Engineer: How does a nanobody grip a surface where exposed aromatic and aliphatic side chains lie among charged groups? That is the problem posed by a DUF2171 domain-containing protein from Oxalobacteraceae.

The target sequence, possibly a single domain, is: MIDYSKGRYIVKTLDGGYIGQIDEDEFVRNGVSLFYRIDGDEFYEAGGRLIGHIKDAVVRTSSGEAKFTIEAE

The starting nanobody is: QVQLVESGGGLVQAGGSLRLSCAASGRTDSLYAMGWFRQAPGKEREIVGAILLRIGLLYYADSVRGRVTISRDYAQNTVYLQMNSLKPEDTAVYYCAAGSGSKSSHFVGEGAYSYWGQGTQVTVSS

Here is the predicted structure of the unmutated complex.
């Protein structure tokens, strides 16, 4: 199981659109602005709403919809 | 043992701007986050935005994103809330808050904040 808070990663939409960066912590930022955060395999909006779970470098909702990819930088 | 003092509230016409200040004193070296909250008459208090002090990341609630900016004067332990394009719906008492948690998925919730200012009134007239 990869701990995505322990490295540098790029978060993108499935079609490759840039969402943000993880930089050695639990936060997904775009510049100085915080948009999402991770906690274990859970992926949240910064405001607290659970979006889904990370499996095989993909964030999926409870219905199984893939929302984001997480790629090593 | 942190004291917070807000200032800068007042009456402003719709479309105008205000800059709120929150001066922090006391044992501020342990603070994790400072946030701005507001409470309009008859409504629950809600987050406006926050700064995670050690890493400088900024959060803004969707209702104000694009119209407000949080900044910090590190030398004076002061955090600012710049509000632009003000609307009558922004009328509220604005509170500065500070919390000392080292990690919190809760920084948008009031429970993450142990220290609160007295509030400053912002009134936006049409």
């Amino acid at each position: 199981m990869i701990d995505y808070s322990k490295g540098r990663y790029i978060v993108k939409t499935l079609d490759g659109g840039y969402i943000g960066q993880i930089d050695e912590d639990e936060f997904v930022r775009n510049g100085v602005s915080l948009f999402y955060r991770i906690d274990g395999d859970e992926f949240y909006e910064a405001g607290g709403r659970l979006i889904g779970h990370i499996k095989d470098a993909v964030v999926r909702t409870s219905s199984g919809e893939a929302k984001f990819t997480i790629e090593a930088e | 043992q942190v004291q917070l003092v807000e200032s800068g509230g007042g009456l402003v016409q719709a479309g105008g701007s205000l800059r709120l200040s929150c001066a922090a004193s006391g044992r501020t070296d342990s603070l994790y986050a400072m946030g701005w909250f507001r409470q309009a008459p008859g409504k629950e208090r809600e987050i406006v935005g926050a700064i995670l002090l050690r890493i400088g990341l900024l959060y803004y609630a969707d209702s104000v994103r694009g119209r407000v900016t949080i900044s910090r004067d590190y030398a004076q332990n002061t955090v600012y809330l710049q509000m632009n394009s003000l609307k009558p719906e922004d009328t509220a008492v604005y509170y500065c808050a500070a919390g000392s948690g080292s990690k919190s998925s809760h920084f948008v919730g009031e429970g993450a904040y142990s220290y609160w200012g007295q509030g400053t009134q912002v009134t936006v007239s049409s």

Numbering is sequential along each chain, with no antibody scheme.

Analyst: All structures and binding effects here come from prediction, not laboratory measurement. The binder's CDR2 lays L52, I55 and L57 against target F27, pairs its backbone with a target strand at L58, and rests Y59 on target A46 and G47. In CDR3, S105, F107 and V108 meet target R37, L34 and G47, respectively.

Engineer: Does H106->R, in CDR3, weaken or strengthen binding?

Analyst: Neither; predicted binding is steady. Neither histidine nor arginine keeps a consistent target contact, so the starting design remains the current lead.

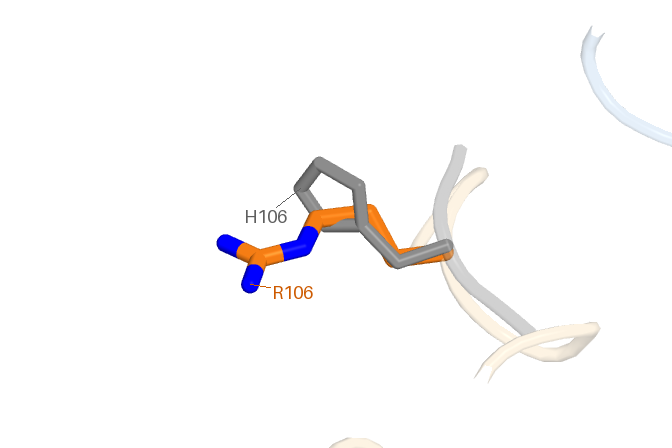
H106->R, with no target residue near enough to draw; close-ups show old side chains in gray, new ones in orange and target residues in blue. Throughout, dashed lines are the polar contacts of just the one model drawn; some don't hold up in repeat predictions, and the text doesn't count them.

Engineer: Will L58->S + S105->K let the binder engage more strongly?

Analyst: No, about as strongly in the model, so neither is kept. Serine preserves the hydrogen bonds to target V32 and L34, which run backbone to backbone and need no leucine side chain. K105 only grazes target R37.

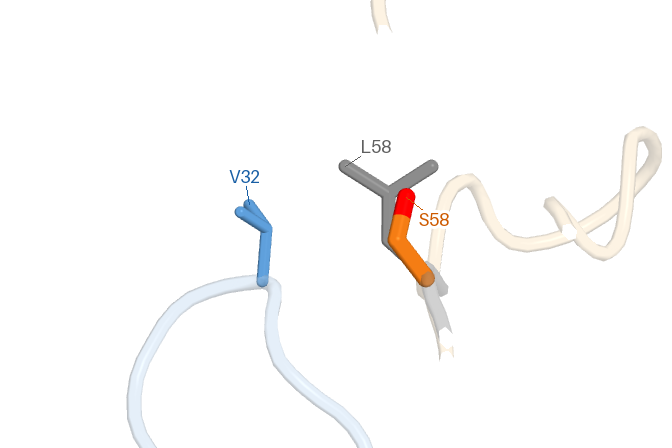
L58->S beside target V32.

Engineer: Does Y59->Q + S105->E bring about stronger binding than the current lead's?

Analyst: No, predicted binding weakens sharply, and the binder has no reliable placement. Losing the flat ring over target A46 and G47 is a plausible cause, but the two changes aren't separated.

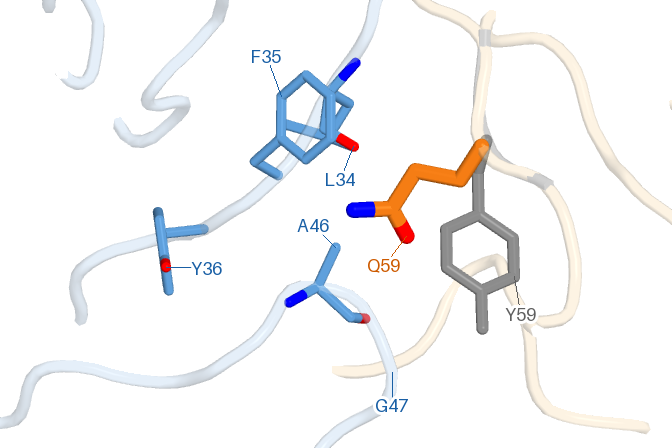
Y59->Q overlaid on the earlier pose, with target L34, F35, Y36, A46 and G47.

Engineer: Does L57->G weaken or strengthen binding?

Analyst: It weakens predicted binding. Leucine lies against target F27, R29, V32 and L34, while glycine merely brushes the last three. Binder L52 gains contact with L34, and F107 with F27, but that apparently cannot replace the lost side chain.

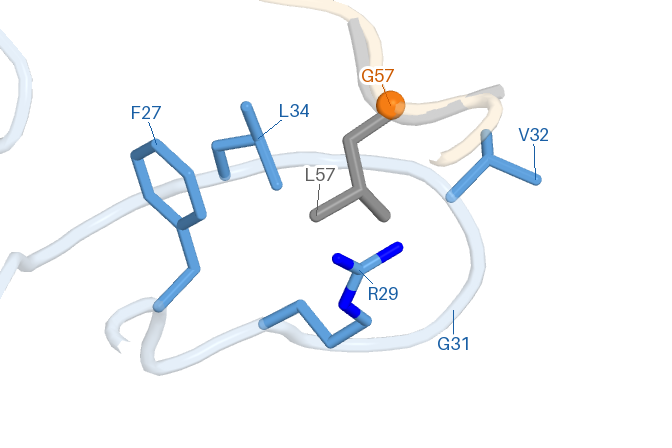
L57->G among target F27, R29, V32 and L34.

Engineer: Will S105->D make the binder engage more strongly?

Analyst: No, about as strongly, by prediction. Aspartate could in principle pair with target R37, which serine touches, but it makes no lasting contact. The current lead stays.

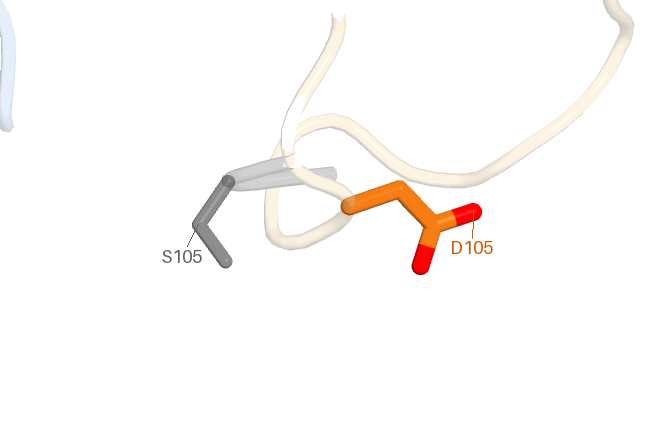
S105->D with the old binder overlaid on the new pose and no target residue near enough to draw.

Engineer: Does L57->P + L58->N give stronger binding?

Analyst: No, modelled binding falls steeply, with no trustworthy pose. The pair removes leucine's broad contact and puts a rigid proline beside the backbone pairing. Either effect could hurt, and asparagine's share is unknown.

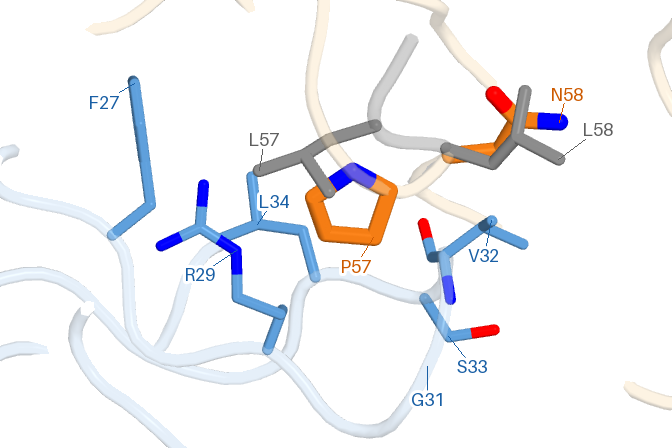
L57->P + L58->N overlaid on the earlier pose, with target F27, R29, V32 and L34.

Engineer: Does Y32->F + V108->Y weaken or strengthen binding?

Analyst: It greatly weakens predicted binding, leaving the pose uncertain. In the current lead, Y32 of CDR1 skims target F27, and V108 sits against target G47. Tyrosine may be too bulky at 108, though the hydroxyl lost at 32 could also matter.

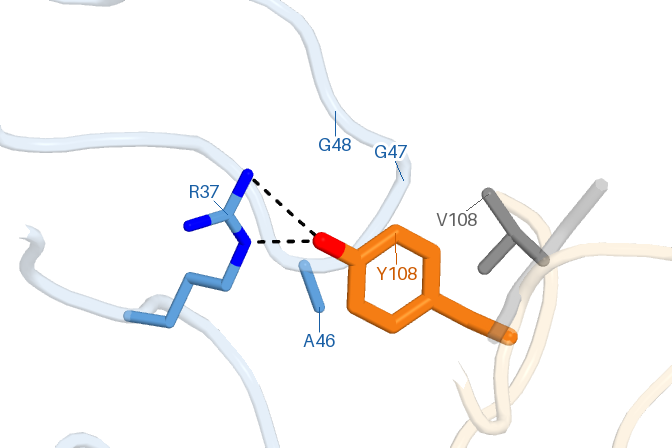
V108->Y near target R37, A46, G47 and G48.

Engineer: Will L58->P let it engage more strongly?

Analyst: No, far less strongly in the prediction, and no dependable pose emerges. Proline lacks a backbone NH and restricts the chain's shape, so it probably disrupts the pairing with target V32 and L34 that serine preserves.

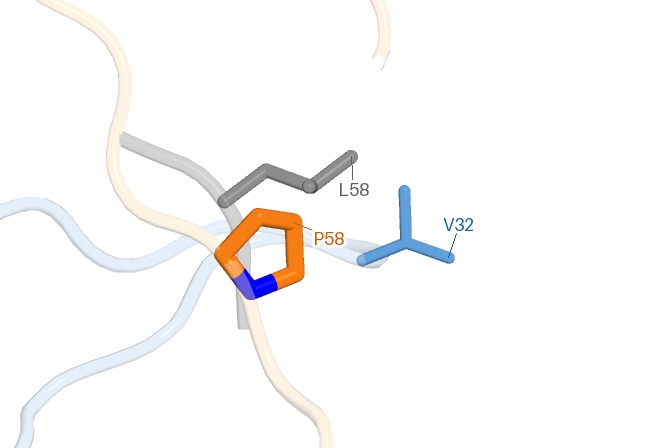
L58->P beside target V32.

Engineer: Does L57->I bring about stronger binding?

Analyst: No, computed binding weakens. Isoleucine keeps target F27, R29 and L34 but loses V32, and binder S105 leaves target R37. The two side chains are equally large, so branching shape seems to matter here.

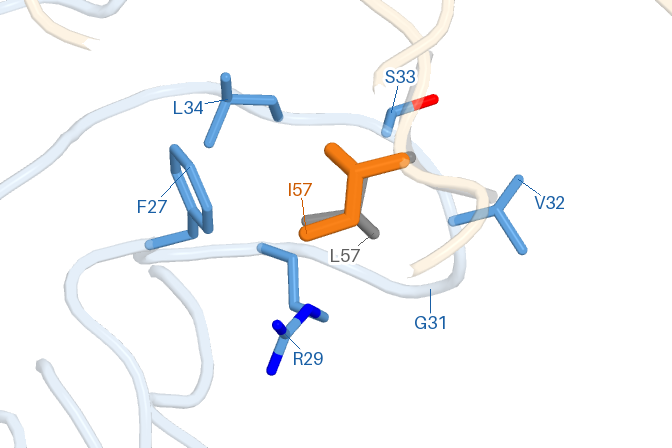
L57->I among target F27, R29, V32 and L34.

Engineer: Does I55->K weaken or strengthen binding?

Analyst: It strengthens predicted binding and enters the current lead. Isoleucine rests on target F27, whereas lysine reaches target D25 in a loop and forms a salt bridge. That attraction seems to outweigh the positive charge of target R29 nearby.

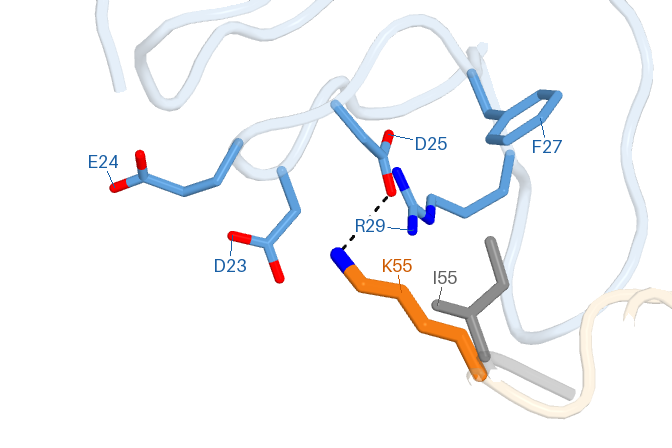
I55->K near target D23, D25, F27 and R29.

Engineer: Will L57->E let this design engage more strongly?

Analyst: No, much less strongly, the model says, and it cannot place the binder with confidence. Leucine now contacts target F27, R29 and V32. Despite that arginine, burying a carboxylate against the two nonpolar residues is probably too costly.

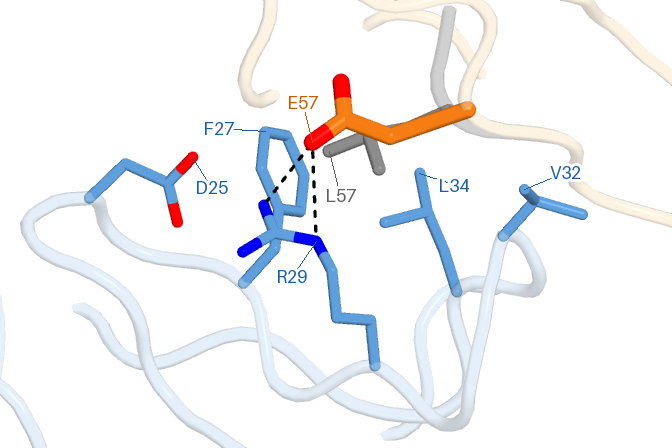
L57->E among target D25, F27, R29, V32 and L34.

Engineer: Does L58->I give stronger binding than the current lead's?

Analyst: Yes, stronger binding is predicted, and I58 is carried forward. The backbone bonds to target V32 and L34 persist, although leucine's side-chain contact with V32 goes. Binder K55 now also nestles against target D25 and F27. Isoleucine favors extended backbones, which may help position CDR2.

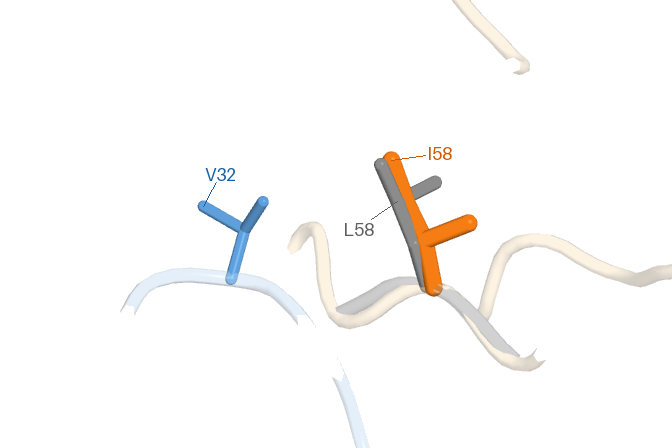
L58->I beside target V32.

Engineer: Does S105->G + V108->L weaken or strengthen binding?

Analyst: It weakens modelled binding. Glycine hardly reaches target R37, while leucine still meets target G47. Binder S104 gains target E26, but K55 loses target F27. This round alone cannot divide the cost between the changes.

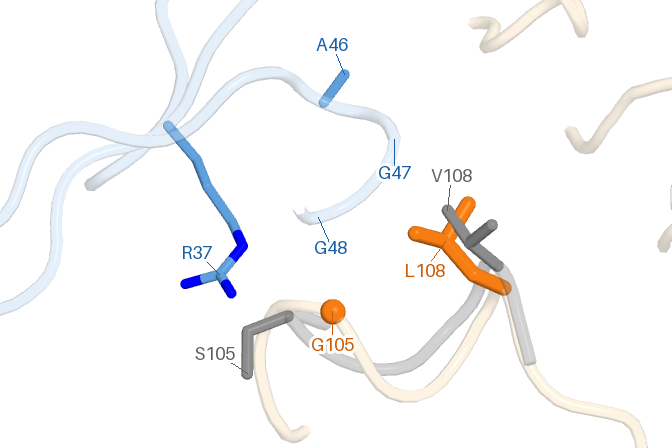
S105->G + V108->L near target R37, A46, G47 and G48.

Engineer: Will L52->F + L57->I let it engage more strongly?

Analyst: No, far less strongly in the model. F52 stays on target F27, and I57 trades target V32 for L34. Binder K55 gains a hydrogen bond to the backbone of target D23 but stops lying against D25 and F27, and S105 loses target R37. L57->I alone is unfavorable in the starting design; the larger ring may add crowding.

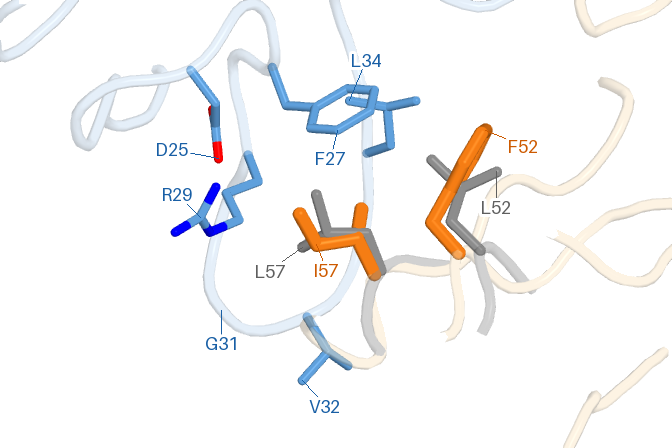
L52->F + L57->I near target D25, F27, R29, V32 and L34.

Engineer: Does V108->L alone bring about stronger binding?

Analyst: No, predicted binding weakens. Leucine touches target G47 as valine does, yet binder K55 loses target F27 and S105 loses target R37. The longer side chain may nudge the binder out of position, and it could account for the earlier loss with S105->G.

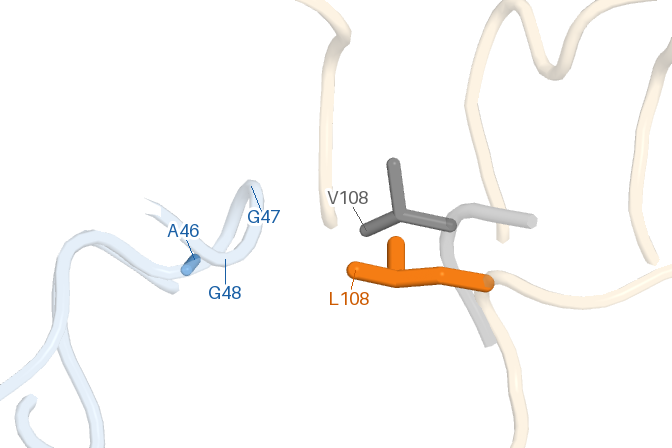
V108->L near target A46, G47 and G48.

Engineer: Does S105->G + G109->Y weaken or strengthen binding?

Analyst: It strengthens predicted binding, and both join the current lead. Contact with target R37 fades at 105, while Y109 lightly touches target G47 and G48, where glycine has no stable contact. Binder S104 shifts from target F27 to E26. These small differences don't clearly explain the gain, and neither change is tested alone.

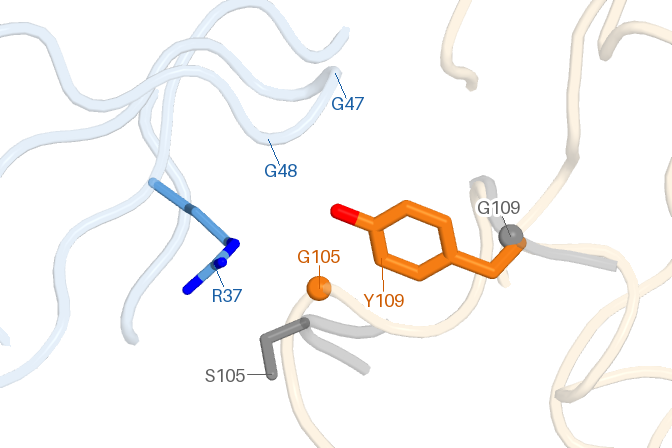
S105->G + G109->Y near target R37, G47 and G48.

Engineer: Will L57->E make this version engage more strongly?

Analyst: No, again far less strongly by prediction, with no credible pose. Even with the changes carried forward, the patch formed by target F27, R29 and V32 appears to need leucine's hydrocarbon surface.

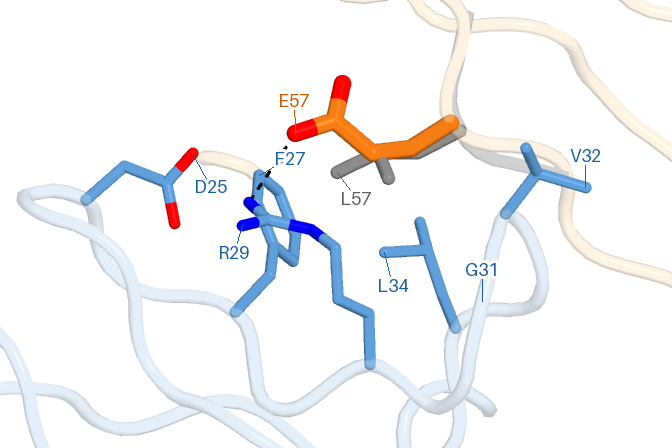
L57->E among target D25, F27, R29, V32 and L34.

Engineer: Does F107->V + V108->L give stronger binding?

Analyst: No, computed binding drops heavily. V107 loses the ring's contact with target L34, while L108 spreads over target A46 and G47. V108->L alone costs less in an earlier design, suggesting that the missing ring adds to the damage.

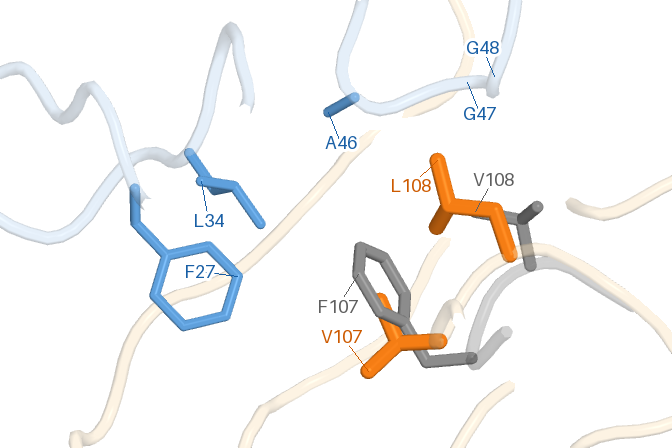
F107->V + V108->L near target F27, L34, A46, G47 and G48.

Engineer: Which design comes out best overall?

Analyst: The one carrying I55->K + L58->I + S105->G + G109->Y. It has a confidently modelled interface and much stronger predicted binding than the start.

Its sequence is: QVQLVESGGGLVQAGGSLRLSCAASGRTDSLYAMGWFRQAPGKEREIVGAILLRKGLIYYADSVRGRVTISRDYAQNTVYLQMNSLKPEDTAVYYCAAGSGSKSGHFVYEGAYSYWGQGTQVTVSS

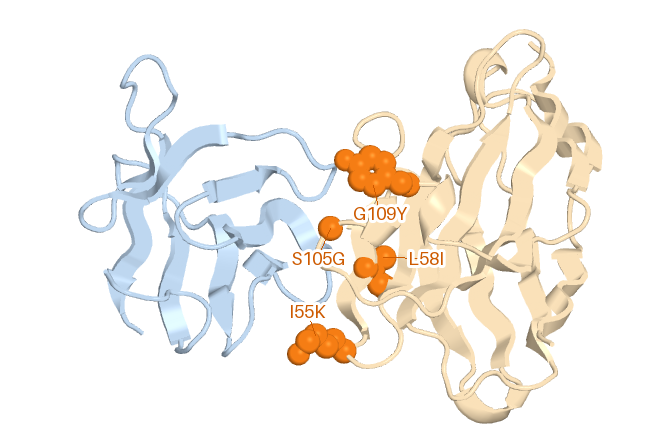
The final complex, with the target pale blue, the binder pale orange and side chains that differ from the start as orange spheres.

Engineer: So what does this target want from a binder?

Analyst: The predictions favor a closely fitted nonpolar core with a charge at its edge. In CDR2, that means leucine at 57 against target F27, R29 and V32, and lysine at 55 paired with target D25. Position 58 needs a backbone able to bond with target V32 and L34, and isoleucine does best among the residues tried. L52 on target F27 and Y59 over A46 and G47 look worth keeping, though both are changed only in pairs.

In CDR3, they favor compact valine at 108 against target G47, probably an aromatic ring at 107 on target L34, and G105 together with Y109. Binder S104 hydrogen-bonds to target E26. In the framework, R65 rests on target F35, and D62 sits near the like charge of target E45, but neither is varied.

The predictions argue against glycine, isoleucine or glutamate at 57, proline in the paired stretch, and extra bulk at 108. Adding charge at 105 or 106 brings no predicted gain.